# Reviewing a minibinder against an aspartyl/asparaginyl beta-hydroxylase domain

The binder covered a broad surface of an aspartyl/asparaginyl beta-hydroxylase domain-containing protein from Bacteroidota, taking in exposed strand edges, the N-terminal region and hydrophobic patches beside the helices. Nothing here was measured: every structure and every effect on binding is a prediction.

Target sequence: MNTAALEKSPYLKSIVDQFSQYTTVNLVRLLFLAPLSVVKEHTDPTLALEEEKSMIRLTIPIDNNEGVEFFLNDSLVPMKVGECWYLRLSDPHRIANNGSTNRINLTIDIIPNDNIIGIINDSMLS

Starting binder, 64 residues: LLASLRDFFFGGMSKEQRKDILEAAKGEPAIKKKSEDAKIPVVPFYATEEELEKLKKASPASLF

Here is the predicted structure of the unmutated complex.
């Protein structure tokens, strides 16, 4: 179901419609992390691509600052604003916003299928 | 285990496109998640009813 916010963004609506041609879209949201906030290291096992009832979470940074750090497997992930990333969130990860402005990400949760998994795997090889 | 999908899905999101998304969210009430260490507002644009209920009940860490 669409929210009123989705109807106000023709661009985001078009992205949802595009993904809906390939798979089922479960959730589209902005996720804020306030200044001086820390999300402690954890895993999300249901996001593993190998799980039969898995979900793919795509991450797109919308607004960022120099104090935002995202670590996956103890490596700093160099996400830039506007990029769409697949991150293996079934592995250990942690996030900190050490800056003075919100970290704002758009996330898109979709149902995996062979086509989408293939695209992700091809992107990893490049 | 990282992949950038910028060029596949939308060629990278421009500043104007990100601004439009942020402006669209301004009128929507946020689901305010928090822990001792974090404040995490969430603004849904699209969700099934099941996913919306899961979002309302989700722990802060599970959002990331």
């Amino acid at each position: 179901m669409n929210t009123a916010a989705l109807e106000k963004s023709p661009y985001l609506k078009s992205i949802v419609d595009q993904f809906s041609q390939y798979t089922t879209v479960n959730l589209v949201r902005l996720l804020f992390l306030a200044p001086l906030s820390v999300v402690k290291e954890h895993t999300d096992p249901t996001l593993a691509l190998e799980e039969e009832k898995s979900m793919i979470r795509l991450t797109i940074p919308i607004d960022n600052n120099e104090g935002v750090e995202f670590f996956l497997n103890d490596s700093l992930v160099p996400m830039k604003v506007g990029e769409c990333w697949y991150l293996r969130l079934s592995d250990p990860h942690r996030i900190a916003n050490n800056g003075s402005t919100n970290r704002i990400n758009l996330t898109i949760d979709i149902i995996p299928n062979d086509n989408i998994i293939g695209i992700i795997n091809d992107s990893m090889l490049s | 285990l990282l992949a950038s999908l910028r060029d596949f899905f939308f060629g990278g999101m421009s500043k104007e496109q990100r601004k439009d998304i942020l402006e669209a969210a301004k009128g929507e009430p946020a689901i305010k998640k928090k822990s001792e260490d974090a404040k995490i507002p969430v603004v849904p644009f699209y969700a099934t009813e099941e996913e919306l209920e899961k979002l309302k009940k989700a722990s802060p860490a599970s959002l990331f």

The binder's first strand paired with the target at C84 and Y86, its first helix lay against target Y11 and I62, and another strand followed target V28 to A34. Its tail ended near target L31 and H42. Each step made replacements in the template, the best design up to that point, and was compared with it.

## Step 1: S4R/P44D/E51Q

The S4R/P44D/E51Q variant's affinity was estimated to be far lower than the template's. Binder R4 reached target E83 and D44 formed a salt bridge with target R29, while Q51 loosened its hold on target N26. Binder D37 also lost its backbone bond to target V38. A new charge pair was evidently not enough.

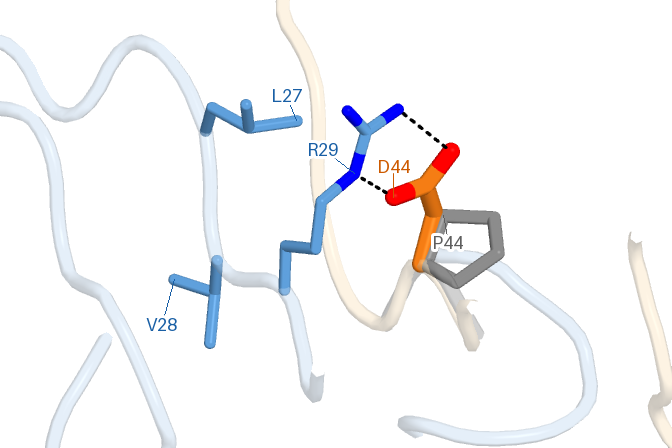
P44D beside target L27, V28 and R29, with the old side chain gray, the new one orange and target residues blue. Here and below, any dashes link polar atoms that lie close in one sampled model; a bond that most other predictions lack is treated as absent in the text.

## Step 2: F9L/R18N/I40V/F64G

With F9L/R18N/I40V/F64G, the modelled complex seemed far more loosely bound, and no reliable pose emerged. Glycine removed the tail's ring from target L31, L33, V39 and I95, and asparagine shortened the side chain that had hydrogen-bonded to target I62. Either loss could have mattered.

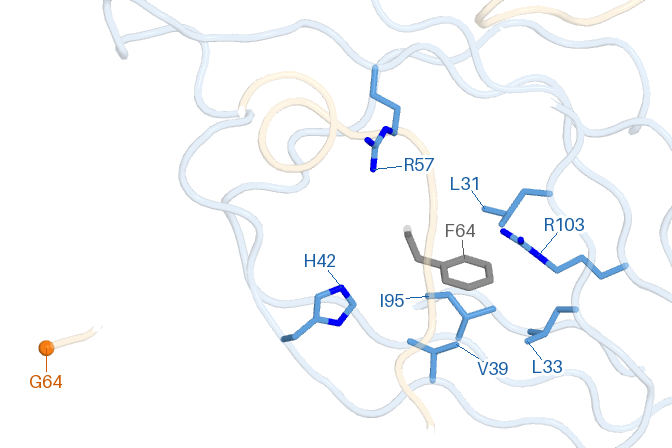
F64G, laid onto the earlier pose, near target L31, L33, V39 and I95.

## Step 3: A3L/F45Y/E51Y

When A3L/F45Y/E51Y was introduced, predicted binding declined sharply, and the binder could not be placed with confidence. Binder A3 had sat against target S123 and M124, F45 in a hydrophobic pocket, and E51 against target N26. All grew larger, so crowding was plausible but could not be located.

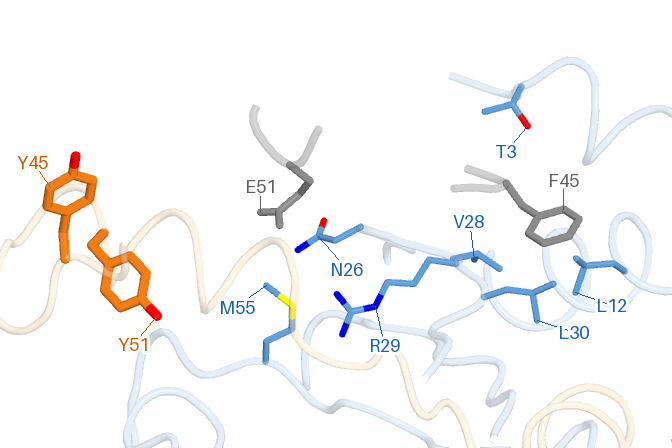
F45Y and E51Y, laid onto the earlier pose, near target L12, N26, V28 and L30.

## Step 4: S4R/F8P/E28Q

After S4R/F8P/E28Q, the binder was expected to bind tighter, and this became the template. Binder R4 kept the strand's contact with target W85 and added a salt bridge to E83. P8 still touched target I119, perhaps stiffening its loop, while Q28 exchanged a hydrogen bond to target A5 for packing against A4 and A5. The credit could not be divided.

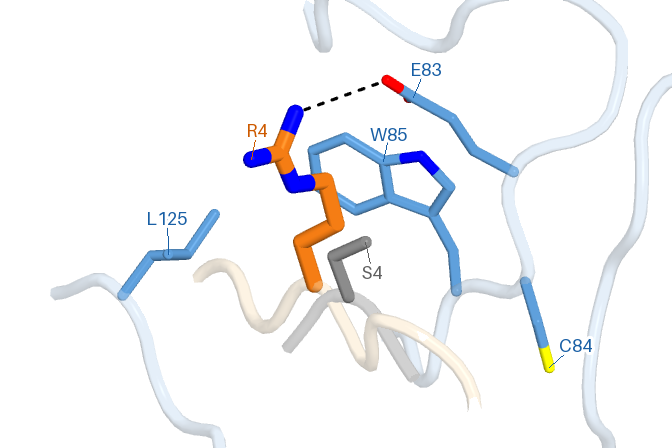
S4R beside target E83, C84 and W85.

## Step 5: L2I/Q28E/A61S/F64Y

The computed effect of L2I/Q28E/A61S/F64Y was unfavorable for binding. Binder I2 shifted toward target W85 and L125, and E28 regained its bond to target A5. In the tail, S61 lost target H42 and Y64 kept only target V39. That loosening probably outweighed the gains.

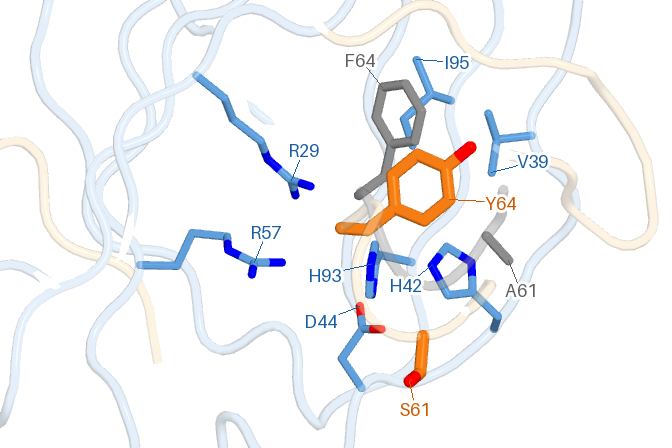
F64Y and A61S near target V39, H42, H93 and I95.

## Step 6: P44D/E51Q

The P44D/E51Q variant was predicted to bind less well. As in step 1, binder D44 paired with target R29, Q51 let go of target N26, and D37 lost its backbone bond to target V38. The same pair had now accompanied a decline on different templates.

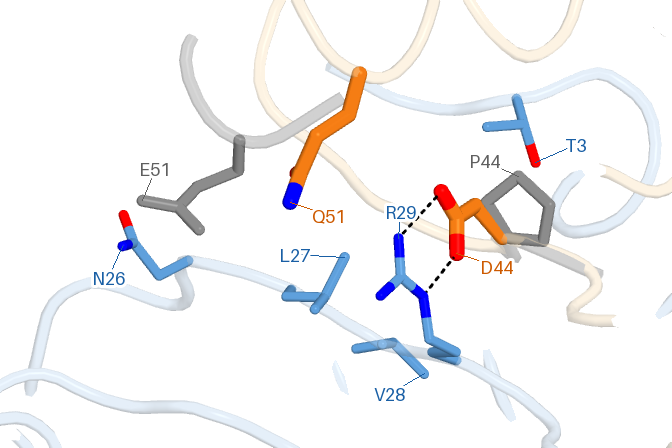
P44D and E51Q beside target N26, L27 and R29.

## Step 7: D20E/I40V

Estimated affinity for D20E/I40V was close to the template's, which stayed in place. Binder E20, in the first helix, kept the bond to target S9 and reached Y11 as well. The shorter V40 held target L31 but lost L33. The changes were either minor or offsetting.

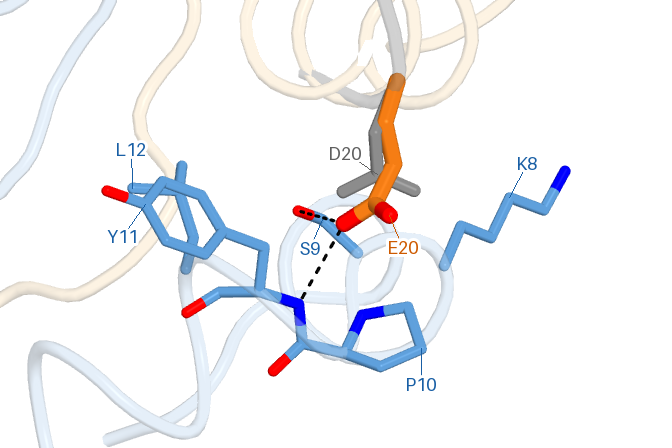
D20E beside target S9, P10 and Y11.

## Step 8: E49Q/L63A

With E49Q/L63A, the predicted complex seemed looser. Binder position 49 only grazed target M1 in either form. L63, however, had lain against target R29 and L31, and alanine made no lasting contact. Losing that hydrophobic support in the tail was the likelier cause.

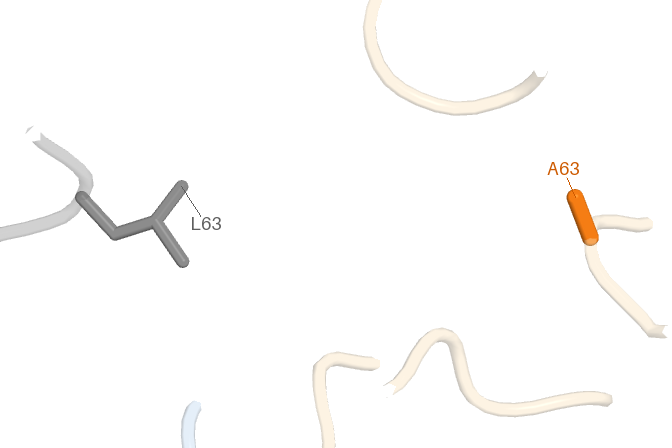
L63A, with the old binder laid onto the new pose and no target residue near enough to draw.

## Step 9: Q17V/A47Q

When Q17V/A47Q entered the template, modelled binding held steady, and neither replacement was kept. Binder V17 rested on target Y11 as glutamine had. Q47 retained the backbone bond to target M1 and added contact with L27. Preserving these roles seemed not to require the original side chains.

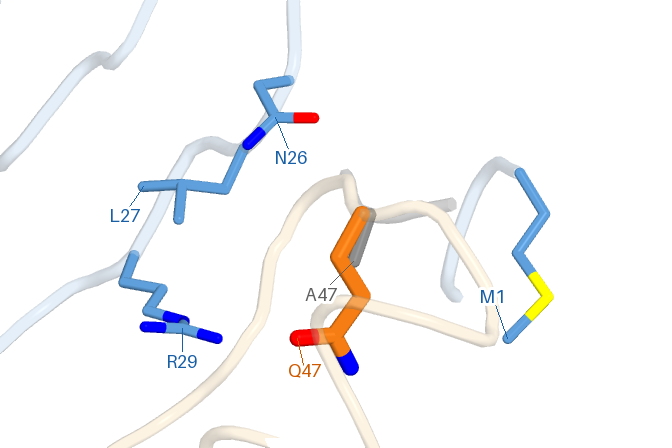
A47Q beside target M1, N26 and L27.

## Step 10: P8D/D37F/P41M/L63R

After P8D/D37F/P41M/L63R, the binder was expected to bind more loosely. Binder D8 left target I119, and F37 gave up the salt bridge to target K40. R63 lost packing on target L31 and put positive charge near R29, a probable repulsion. M41 preserved the contacts with target F32.

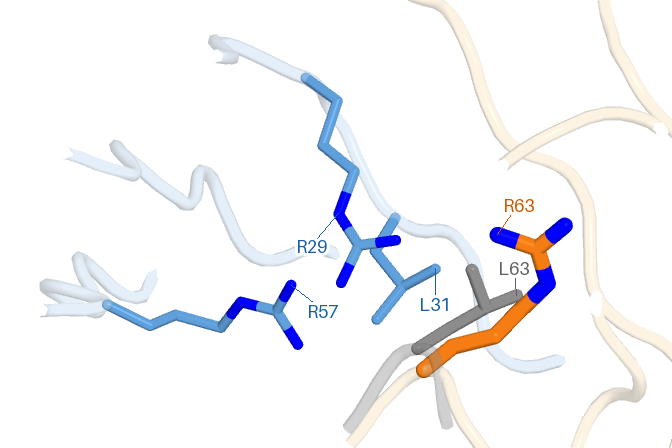
L63R near target R29, L31 and R57.

## Step 11: P41E/P44D

The predicted effect of P41E/P44D was favorable, making it the new template. Binder E41 kept the contacts with target F32, while D44 packed against target R29 and formed the salt bridge. Removing prolines may also have suited this strand, since proline lacks a backbone hydrogen to donate. The contrast with step 6 cast suspicion on E51Q, although P41E could itself have supplied the gain.

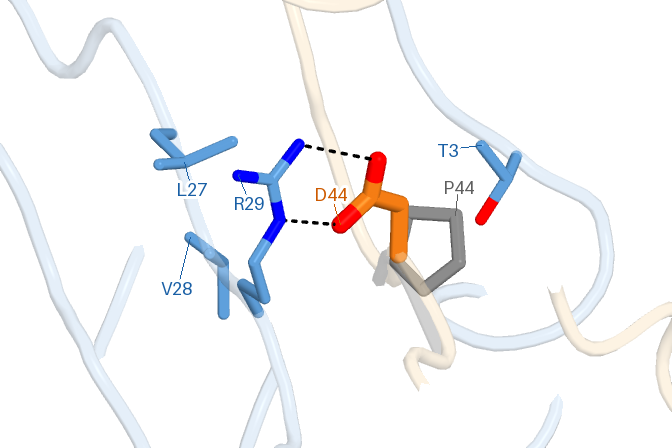
P44D beside target T3, V28 and R29.

## Step 12: L22I/D37G/E51W/F64Y

In predicted binding, L22I/D37G/E51W/F64Y was severely impaired. Binder I22 kept its contacts, and W51 gained several, including a hydrogen bond to target D109. However, G37 lost the salt bridge to target K40, and Y64 slipped away from target L31, L33 and I95. Those losses may have dominated.

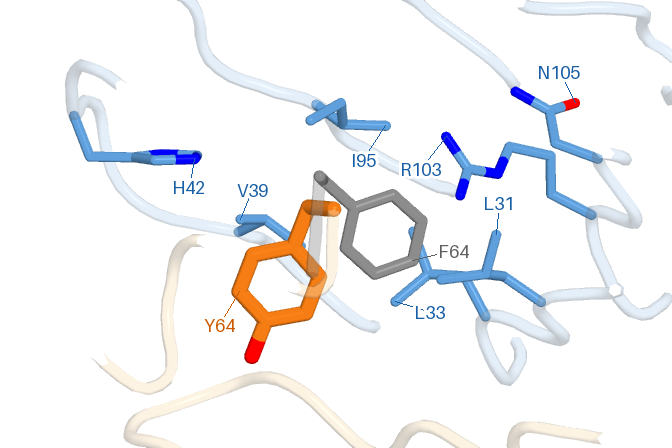
F64Y near target L31, L33, V39, H42 and I95.

## Step 13: L22V/L55M/L63I

The L22V/L55M/L63I variant's affinity was estimated to be lower than the template's. Binder V22 held target I104 but lost I62. M55, in the second helix, moved from target R29 to L27, and I63 lost target L31. All remained hydrophobic, suggesting that leucine's reach and shape mattered somewhere among them.

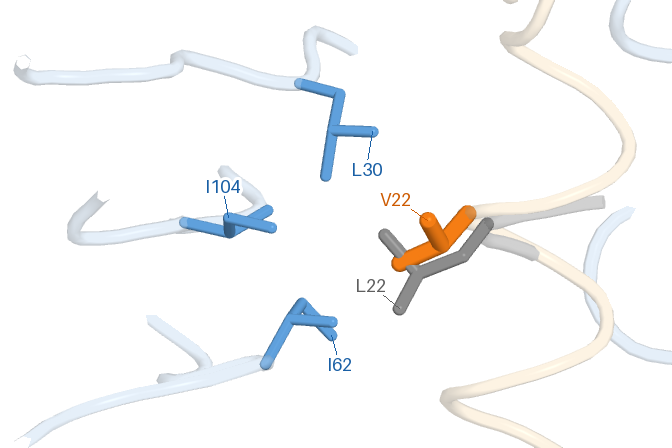
L22V beside target L30, I62 and I104.

## Step 14: R18L/I21N/A61R

With R18L/I21N/A61R, the computed complex seemed less tightly bound. Binder L18 could not supply arginine's hydrogen bond to the backbone of target I62. Polar N21 scarcely met target L12 and L30, where isoleucine had packed. R61 retained target H42, so the first helix was the likelier source of the decline.

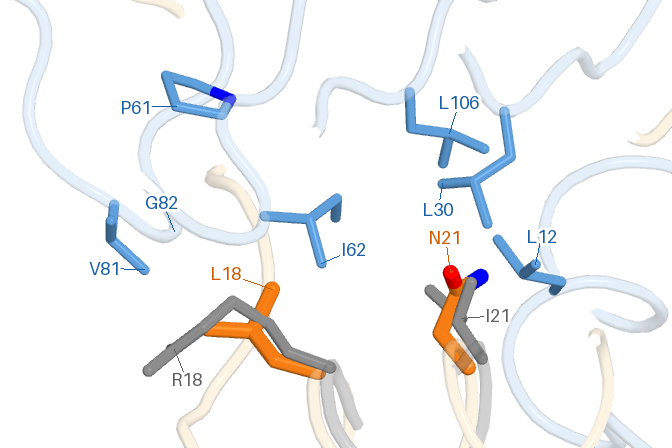
R18L and I21N near target L12, L30, I62 and V81.

## Step 15: F9L/E41L/V42L/L55Q

When F9L/E41L/V42L/L55Q was introduced, predicted binding fell steeply. Binder L9 stayed on target F19 but lost I116 and I119. L41 and L42 preserved their strand contacts, and Q55 added a hydrogen bond to target R29. Elsewhere, binder R4 lost its salt bridge to target E83. These changes did not clearly explain so large a drop.

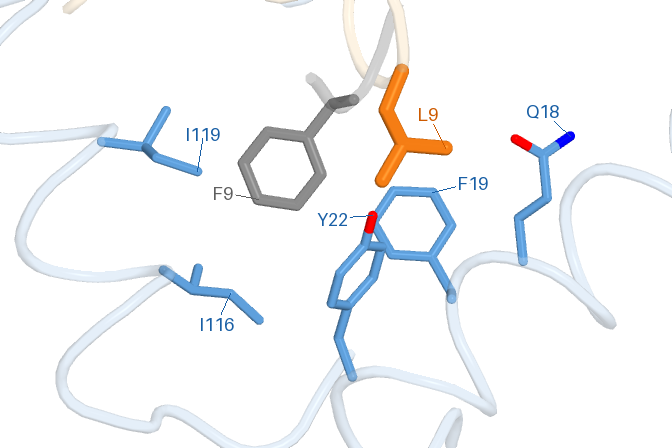
F9L near target F19, Y22, I116 and I119.

## Step 16: L1Q/F45Y

After L1Q/F45Y, the binder was expected to bind as before, and the template stood. Binder Q1 lost the backbone bond to target R88. Y45 retained phenylalanine's contacts, including target L6, L12, V28 and L30. The pocket apparently accepted a hydroxyl, making F45Y a less likely sole cause of the decline in step 3.

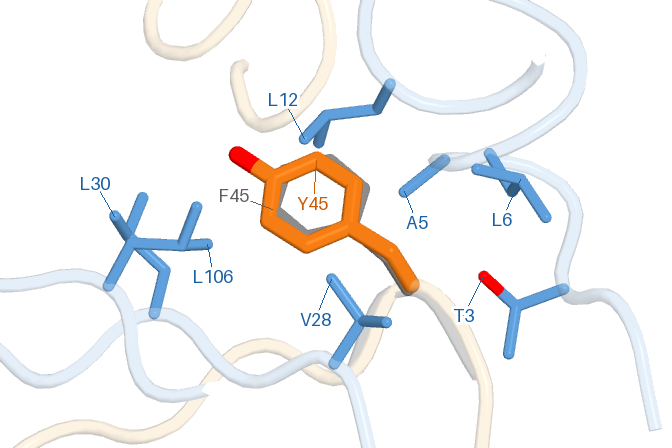
F45Y among target L6, L12, V28, L30 and L106.

## Step 17: L2A/L5N/E16D/F64Y

The modelled effect of L2A/L5N/E16D/F64Y was neutral, leaving the template unchanged. Binder A2 and N5 shed most of the leucines' packing, including target L125 and I120 respectively; the contacts did not explain why this cost so little. D16 stayed clear of the target. This time Y64 kept all of phenylalanine's contacts, so tyrosine could evidently fit.

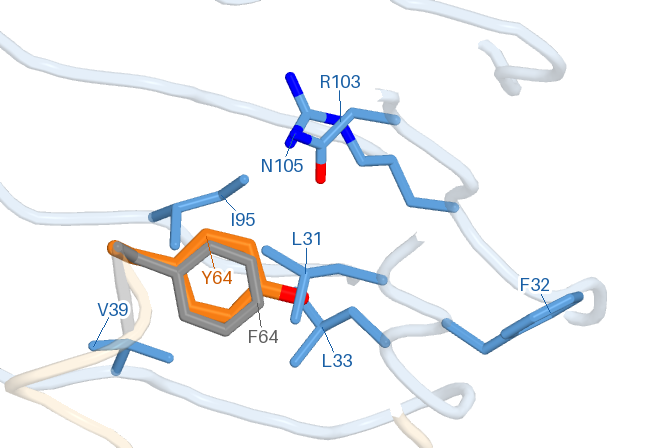
F64Y among target L31, L33, V39 and I95.

## Step 18: F9V/K39W

Predicted binding was impaired in F9V/K39W. Binder V9 kept only target F19, losing Q18, I116 and I119. W39 preserved the strand's backbone bonds and added packing on target A34. The loop's reduced contact was a plausible cause, though not an isolated one.

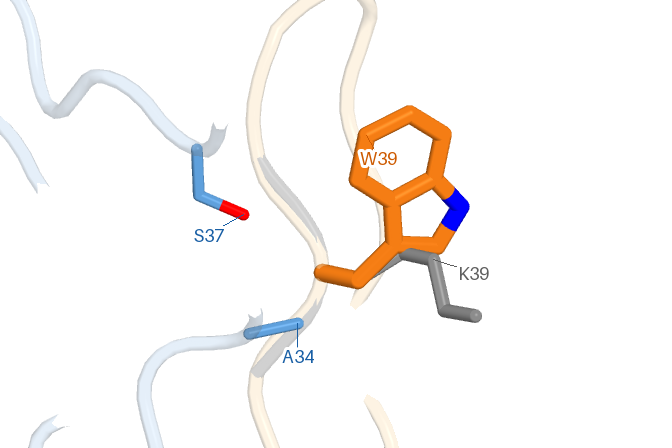
K39W beside target A34 and S37.

## Step 19: F9L/G12N/I40V/A61S

The F9L/G12N/I40V/A61S variant's affinity was estimated to be higher than the template's, and it was adopted. Unlike in step 15, binder L9 moved onto target Y11, S14, I15 and Q18, and D7 gained a hydrogen bond to target Q18. N12 only brushed target G82, V40 packed less, and S61 retained target H42. The rearranged loop may explain the gain, with leucine's value depending on its neighbors.

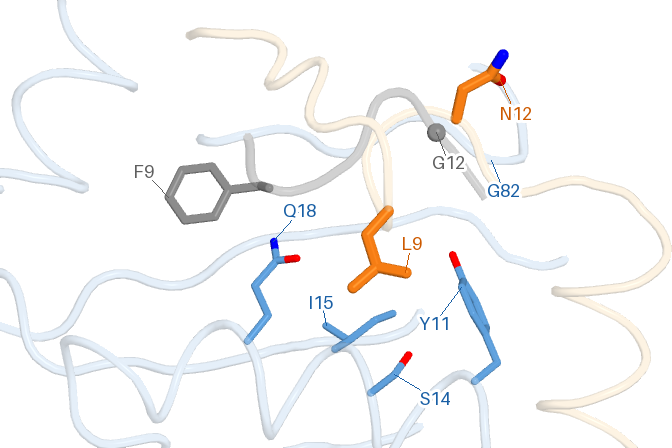
F9L and G12N near target Y11, I15, Q18 and G82, with the old binder laid onto the new pose.

## The resulting design

Step 19 gave the best design overall, carrying S4R/F8P/F9L/G12N/E28Q/I40V/P41E/P44D/A61S. It was predicted to bind far better than the starting binder, with a confidently modelled interface.

Final sequence: LLARLRDPLFGNMSKEQRKDILEAAKGQPAIKKKSEDAKVEVVDFYATEEELEKLKKASPSSLF

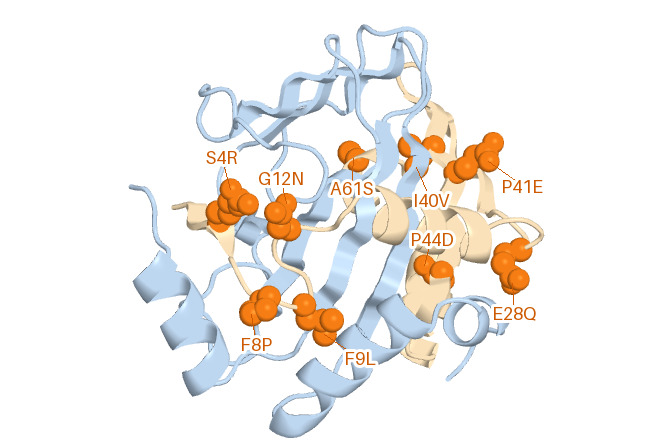
The final complex, with the target pale blue, the binder pale orange and side chains that differ from the start as orange spheres.

## What this target wants from a binder

The predictions favored backbone pairing along both target strands, with an aromatic residue at binder position 45 filling the pocket around target L12, V28 and L30. The best design flanked this with complementary charges: binder R4 for target E83, D37 for target K40 and D44 for target R29. R4 and D44 also appeared in weaker variants, so neither guaranteed a gain.

In the first helix, the models favored binder R18 for its bond to target I62, with hydrophobic I21 and L22 beside it. In the tail they favored L63 against target L31 and an aromatic at 64 against target L33, V39 and I95, where phenylalanine sat more consistently than tyrosine. Binder position 9 suited phenylalanine or, in the rearranged loop, leucine.

The predictions argued against shrinking the helix and tail anchors, making binder position 21 polar, or placing positive charge beside target R29. Every variant that replaced binder D37 or E51 was also predicted to bind worse, even though E51 lay near the like-charged target D109. Because replacements always came in groups, these preferences remain inferences about individual positions.